# Point mutations in a minibinder against PaaZ

The target was the bifunctional protein PaaZ from Alphaproteobacteria.

Target sequence: MGLYYEDFEPGARHATQRRTVIEADISQFAGLTGDFNPLHMDEIFAAESDFGGRITHGPMLVGMAFGLASGLLNGTVLGLLEITWKFVRPVRGGDTVSVVVRVLDKRMTKKADRGVVELELDITNQHGEQVQQGQAKLMVRTRASEA

Starting binder sequence: SDASPARMDALYDAIMQLLAAQANYVPNIEGQAKEVLDRFIEEKLAPKLTPELKKKLFEFKDKLLDAGGKGESFSYKFYDEDDD

Computed backbone of the complex, before any changes:
Amino acid sequence: MGLYYEDFEPGARHATQRRTVIEADISQFAGLTGDFNPLHMDEIFAAESDFGGRITHGPMLVGMAFGLASGLLNGTVLGLLEITWKFVRPVRGGDTVSVVVRVLDKRMTKKADRGVVELELDITNQHGEQVQQGQAKLMVRTRASEA
Amino acid sequence: SDASPARMDALYDAIMQLLAAQANYVPNIEGQAKEVLDRFIEEKLAPKLTPELKKKLFEFKDKLLDAGGKGESFSYKFYDEDDD
């Protein structure tokens, strides 16, 4: 069970498990979306690019980040009000990523059974470098809604 | 309204399933790769949504993929904070 509104404390940080990006992830995402750009699919082309090698699709990592963070969110989030996302550094096959979720702020709605929680998701690779950064504004259940 | 708890929950579940498909999904939808995500949304996610929420889900998906492909930041608002 994820965190209820009351459990989110502004300033708190929650680290997730790690996940290694594998080549199958990249190929499956290409097939899912139809995005076969040679920056993702062609090592010869990508090696000659400014990236120096193949990179993952940015949007794939958004899904991985929420998957890694799901233990904080499952069962207690009513909805996503707004999402903001930045793609900071390329990710490659073989990279290992994890997420730190930071509670930015929270506030009750007019209804006692729910409040708004603002989170930052900081996605880093195995070298401690930020690869993506997101913010999510969530409608979250209070414990009173469990009664 | 589309801001009711049931409708918000339905959209949230659809968003999370969309994101999970992008990260872990091996589609169990027959057909070739092209347009698989749009068909997944139409066939598996959209039936739980009102027409307006279906539109928001597609708009979010399009914005995410476009911004991600260009390495640009993006924002998408599903609801105003004051929606009831």
């Amino acid at each position: 069970m994820g965190l209820y509104y009351e459990d989110f404390e502004p300033g708190a940080r929650h680290a997730t498990q790690r996940r290694t990006v594998i080549e199958a992830d990249i190929s499956q995402f290409a097939g899912l979306t139809g995005d076969f750009n040679p920056l993702h699919m062609d090592e010869i082309f990508a090696a000659e690019s400014d990236f120096g090698g193949r990179i993952t699709h940015g949007p794939m990592l958004v899904g991985m980040a929420f998957g890694l963070a799901s233990g904080l969110l499952n069962g207690t989030v009513l909805g996503l009000l707004e999402i903001t996302w930045k793609f900071v550094r390329p990710v490659r096959g073989g990279d290992t990523v994890s997420v730190v979720v930071r509670v930015l702020d929270k506030r009750m709605t007019k209804k006692a059974d729910r409040g708004v929680v603002e989170l930052e998701l900081d996605i880093t690779n195995q070298h401690g470098e930020q690869v993506q950064q997101g913010q999510a504004k969530l409608m979250v259940r209070t414990r009173a809604s469990e009664a | 309204s589309d801001a009711s708890p049931a409708r918000m929950d339905a959209l949230y579940d659809a968003i999370m399933q969309l994101l999970a498909a992008q990260a872990n999904y091996v589609p169990n939808i027959e057909g070739q790769a092209k347009e698989v995500l749009d068909r997944f949304i139409e066939e598996k996610l959209a039936p739980k949504l009102t027409p307006e929420l279906k539109k928001k889900l597609f708009e979010f998906k399009d914005k995410l993929l476009d911004a991600g492909g260009k390495g640009e930041s993006f924002s998408y608002k599903f609801y105003d904070e004051d929606d009831d």

All structures and binding effects here were computed, and confirming them would take experiments.

## 1. F74A

F74, on the binder's strand, made a backbone hydrogen bond with target W85 and rested its ring against target W85 and F87. The alanine variant ranked far worse than its parent, the starting design, and could not be placed reliably on the target. Alanine can form the same backbone bond, so the likely cause was the loss of a large nonpolar side chain beside these aromatics.

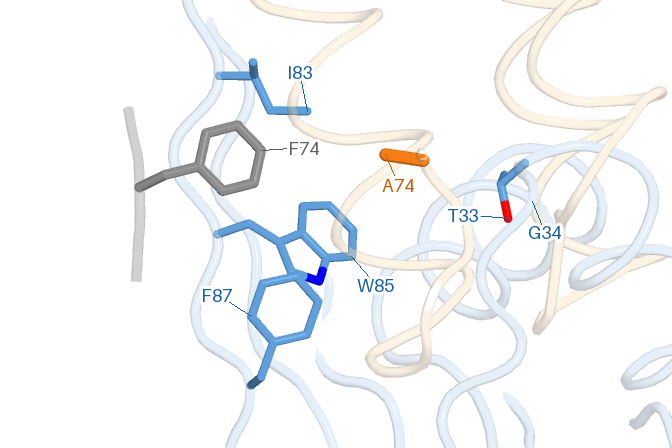
F74A laid onto the parent's pose, with the old side chain in gray, the new one in orange and target residues, including I83, W85 and F87, in blue. Each close-up shows one of several predicted models, with close polar atoms joined by dashes; the discussion ignores those that don't recur across predictions.

## 2. L64S

L64, in the binder's third helix, lay against target P59 and V62. With serine there, predicted affinity decreased sharply, and no convincing complex emerged. A short hydroxyl side chain was probably a poor substitute for leucine over this nonpolar patch.

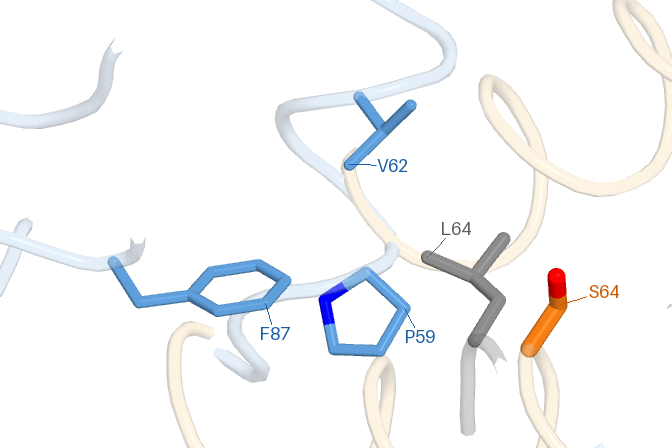
L64S superimposed on the parent's pose, near target P59, V62 and F87.

## 3. F74V

Valine, small and branched at the beta carbon, replaced the binder ring that touched target W85 and F87. This variant was predicted to bind far worse, and its position on the target was uncertain. Valine is hydrophobic and suits strands, which suggested that those properties were not enough without a longer reach.

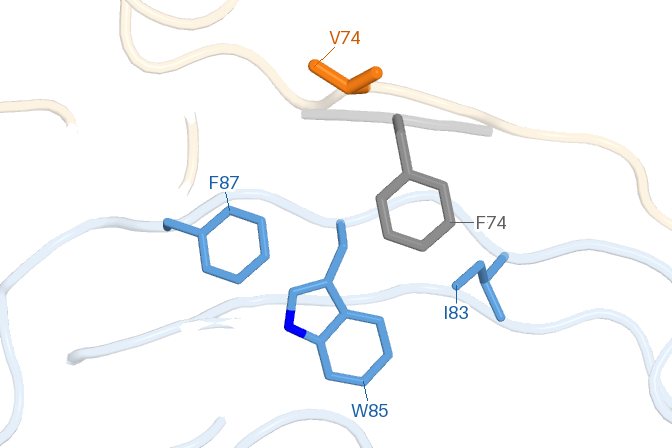
F74V with target I83, W85 and F87.

## 4. L19Q

From the binder's first helix, L19 contacted G63 and F66 on a target helix. Computed binding went down steeply with glutamine, leaving no dependable model of the complex. A helical glycine leaves a shallow hollow that leucine can cover, and a polar amide buried there would probably lack hydrogen-bond partners.

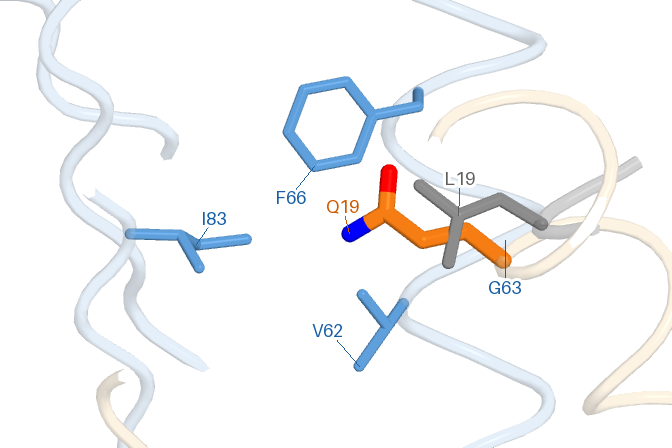
L19Q laid onto the parent's pose, among target V62, G63, F66 and I83.

## 5. S75N

S75, on the binder's strand, was hydrogen-bonded to target T84. Asparagine was predicted to be tolerated, with essentially no change in rank, and the parent was retained. N75 kept the bond to T84, leaned on target E82, and added hydrogen bonds to E82 and the backbone of target I83. These extra bonds may have done little more than replace bonds to water.

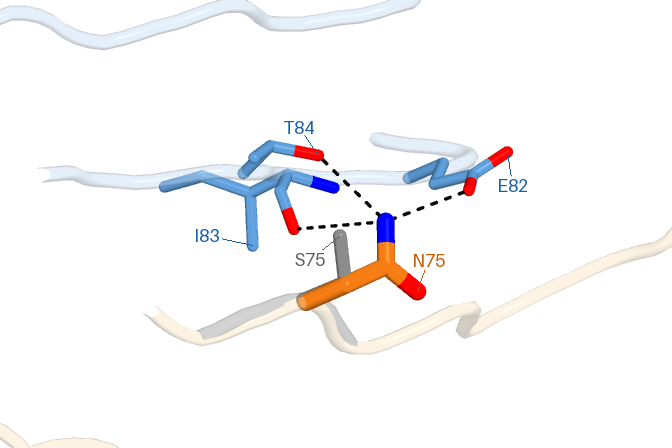
S75N beside target E82, I83 and T84.

## 6. V36Y

V36, in the binder's second helix, touched target L32. The tyrosine variant ranked about level with the parent and was not carried forward. Y36 still met L32, while at the binder's C terminus D84 gained a salt bridge to target K111. The position seemed to have room for a ring without profiting from it.

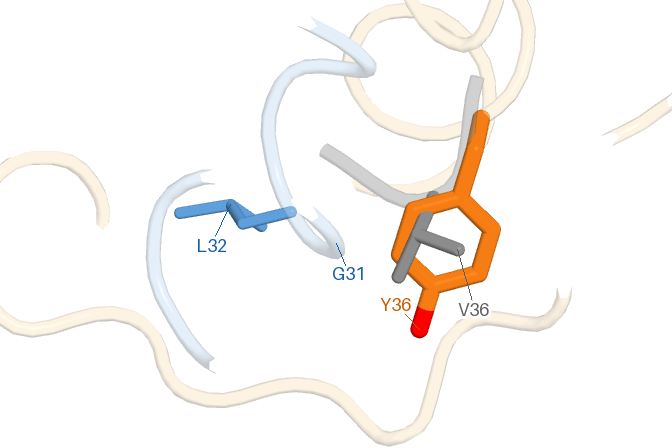
V36Y next to target G31 and L32.

## 7. L19R

A long, positively charged arginine took the place of the binder leucine that covered target G63 and F66. The mutation was predicted to be severely damaging, and the binder had no well-defined placement. As with glutamine, the likely problem was a polar group on a nonpolar surface, here with the added cost of burying a charge.

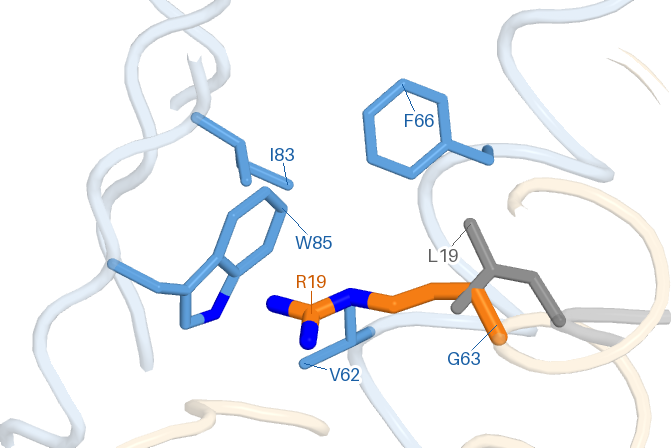
L19R superimposed on the parent's pose, with target V62, G63, F66, I83 and W85.

## 8. L19Y

The same binder leucine, facing target G63 and F66, was changed to tyrosine. The variant ranked far worse, and no trustworthy set of contacts could be assigned. Tyrosine is largely hydrophobic, but its rigid ring and hydroxyl may not have fitted. Together, the substitutions at this position pointed to a need for both the size and the nonpolar character of leucine.

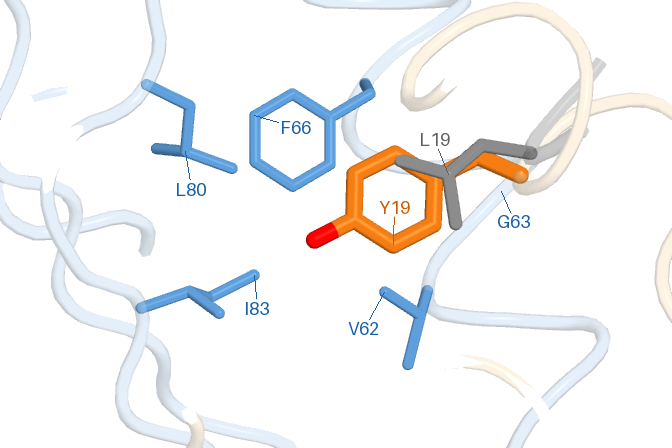
L19Y laid onto the parent's pose, near target V62, G63, F66, L80 and I83.

## 9. Y76N

Y76, on the binder's strand, paired with target I83 through a backbone hydrogen bond. Predicted affinity decreased greatly with asparagine, and the binding mode became uncertain. That backbone contact did not explain the result. Asparagine favors strands less than tyrosine does, and the ring may also have supported the binder's own fold.

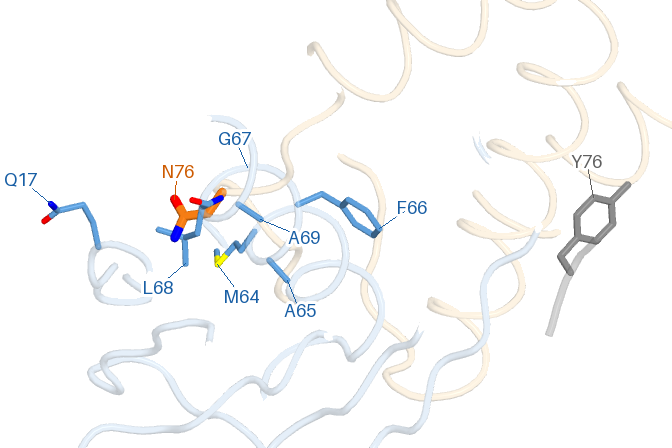
Y76N superimposed on the parent's pose, with target Q17 and the stretch from M64 to A69.

## 10. F74L

Leucine replaced binder F74, which paired with the backbone of target W85 and touched both W85 and F87. Computed binding stayed about the same, so the starting design remained the parent.

L74 preserved the backbone bond and the packing against W85, though not against F87. Nearby, binder S73 lost its contact with target K86, and binder S75 its hydrogen bond to target T84. Set beside alanine and valine, leucine suggested that a sufficiently long hydrophobic side chain mattered more here than aromaticity.

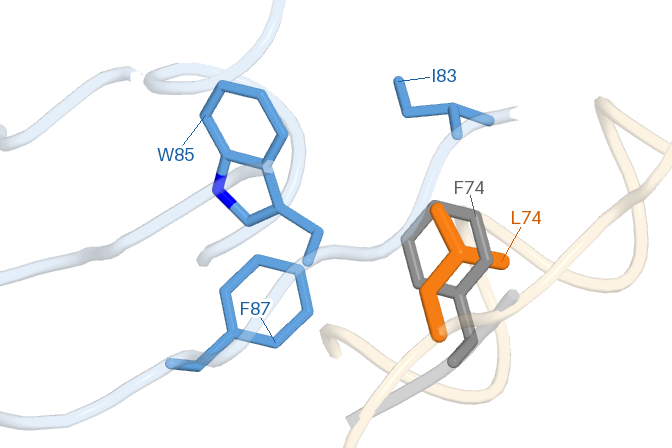
F74L alongside target I83, W85 and F87.

## 11. Y25G

Y25, in the loop after the binder's first helix, leaned against target L32. The glycine variant was predicted to bind worse. G25 made no lasting contact with the target, and binder V36 also lost touch with L32. Removing the ring probably opened the small hydrophobic cluster around that leucine, and glycine may have loosened the loop as well.

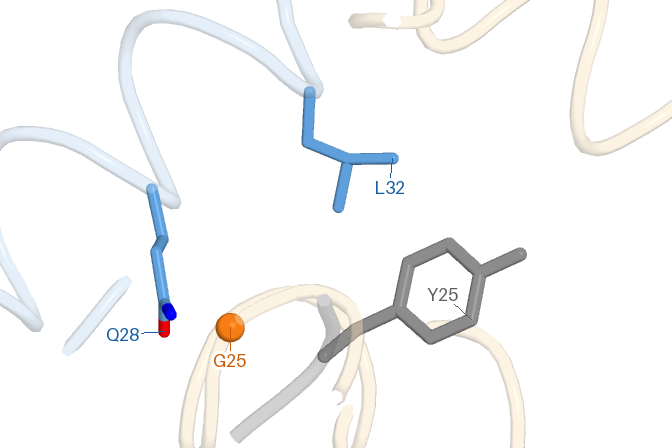
Y25G near target Q28 and L32.

## 12. A33G

A33, in the loop leading into the binder's second helix, sat against target G31. With glycine in its place, computed binding went up markedly, and this variant became the parent.

G33 formed a backbone hydrogen bond with target G31, and binder V26 picked up a contact with target Q28. The alanine methyl had probably held the two backbones apart, or glycine allowed a loop conformation that alanine disfavors. Either would explain why removing a side chain let the chains approach more closely.

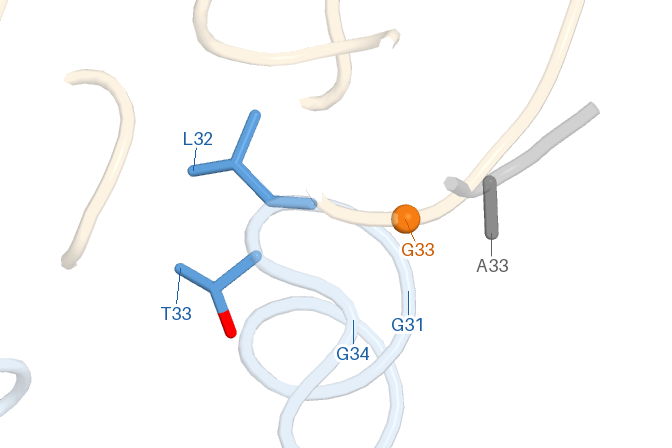
A33G with target G31, L32, T33 and G34.

## 13. F78L

F78, just past the binder's strand, contacted target L80 and L81 and made a backbone hydrogen bond with L81. Mutated to leucine, the design ranked worse than its A33G parent. L78 retained all of these interactions, and binder M8 gained a contact with target G79, so the contacts alone did not account for the decline. Perhaps the flat ring had covered the target leucines more fully.

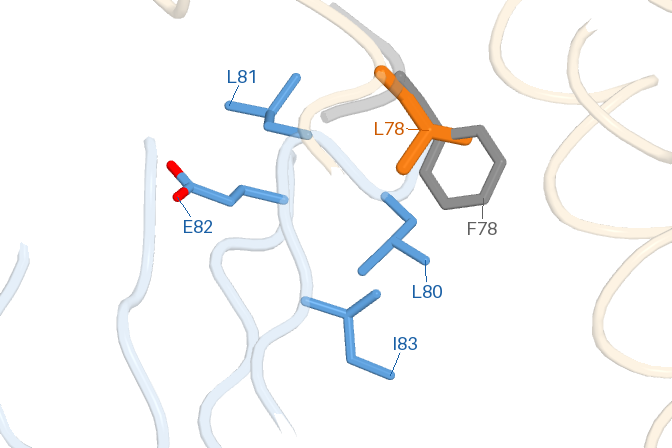
F78L beside target L80, L81, E82 and I83.

## 14. E72F

E72, in the loop before the binder's strand, only grazed target W85 and F87. Phenylalanine there was predicted to be highly damaging, and the complex could no longer be modelled with confidence. Such faint original contacts offered little explanation. The glutamate may have mainly faced solvent, and a bulky hydrophobic replacement could have disturbed the turn into the strand.

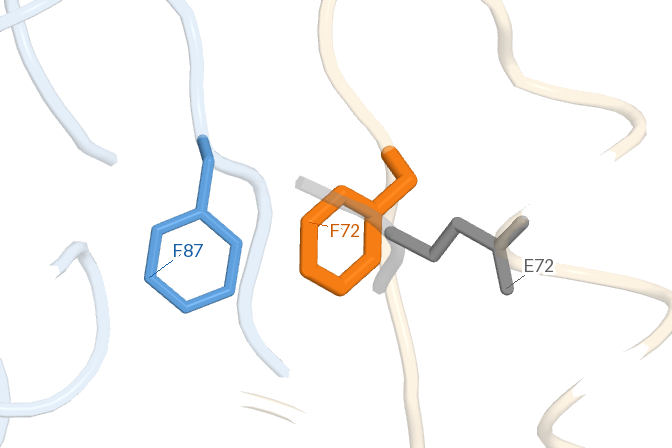
E72F and target F87.

## 15. Q22L

Q22, near the end of the binder's first helix, lay against target F29. Predicted affinity increased with leucine, making A33G+Q22L the parent.

L22 kept the contact with F29. Binder Q32 now reached target G31 and F36, while binder V26 lost its contact with target Q28. Leucine probably matched the aromatic surface better than an amide had, although the adjustment of the neighboring loop may have contributed too.

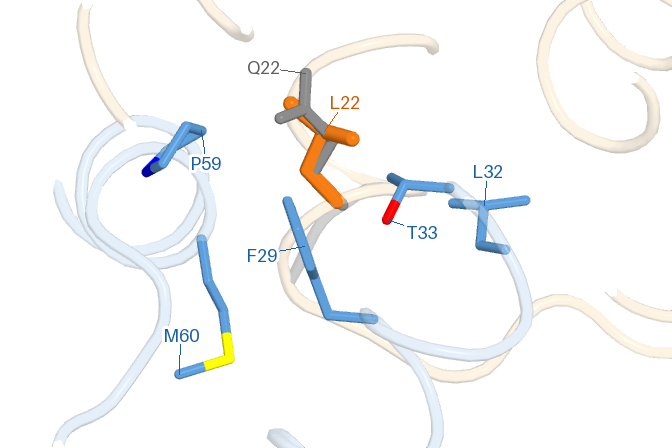
Q22L among target F29, L32, T33, P59 and M60.

## 16. S75T

Threonine added a methyl group to binder S75, the hydrogen-bond partner of target T84. Predicted affinity was essentially unchanged from A33G+Q22L, and the mutation was not kept. T75 maintained the bond to T84 and also touched target E82. As with asparagine earlier, this position seemed to accept a small polar residue without rewarding extra contacts.

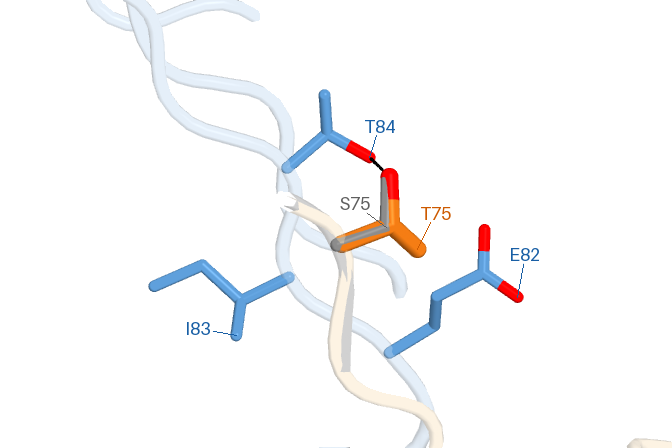
S75T next to target E82, I83 and T84.

## 17. F78Y

Tyrosine put a hydroxyl on binder F78, the ring lying over target L80 and L81. The variant was predicted to bind far worse than the parent.

Y78 kept that packing and the backbone bond to L81. Elsewhere, binder S75 gained packing against target T84, and binder E81 lost its packing against target R107. These shifts did not clearly explain so large a drop, though the hydroxyl may have been crowded or buried without a partner. Taken with F78L, the result suggested a close fit to phenylalanine.

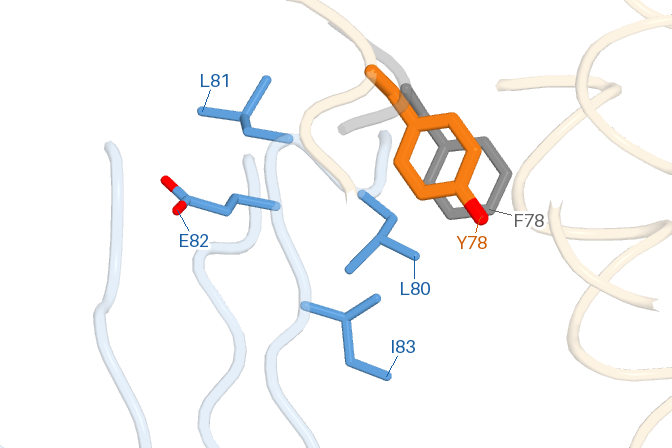
F78Y with target L80, L81, E82 and I83.

## The best design and what PaaZ favored

The best design was A33G+Q22L, which ranked far better than the start and had a confidently predicted interface.

Final binder sequence: SDASPARMDALYDAIMQLLAALANYVPNIEGQGKEVLDRFIEEKLAPKLTPELKKKLFEFKDKLLDAGGKGESFSYKFYDEDDD

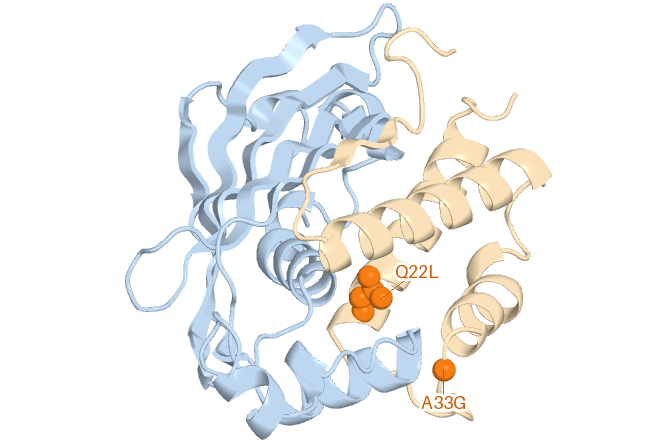
The whole final complex, with the target in pale blue, the binder in pale orange and the side chains that differ from the start as orange spheres.

The predictions favored a binder that combined backbone pairing with closely fitted hydrophobic side chains. Binder F74, Y76, F78 and Y79 hydrogen-bonded along the target strand containing W85, I83 and L81. Within that binder segment, position 74 needed a large nonpolar residue, with phenylalanine or leucine serving and alanine or valine falling far short. Tyrosine was strongly preferred to asparagine at 76, and phenylalanine outranked both leucine and tyrosine at 78. Position 75 accepted serine, threonine or asparagine.

Against the target's helices, the models favored binder leucines: L19 at target G63 and F66, L22 at target F29, and L64 at target P59 and V62. Around target L32, binder Y25 was worth keeping, while position 36 took either valine or tyrosine. At binder position 33, glycine was favored, apparently because it permitted a backbone bond to target G31.

The changes to avoid, by these predictions, were polar or charged groups on the nonpolar patches, tyrosine at binder positions 19 and 78, phenylalanine at loop position 72, and deep truncation of the hydrophobic anchors. Additional contacts alone did not reliably raise computed binding.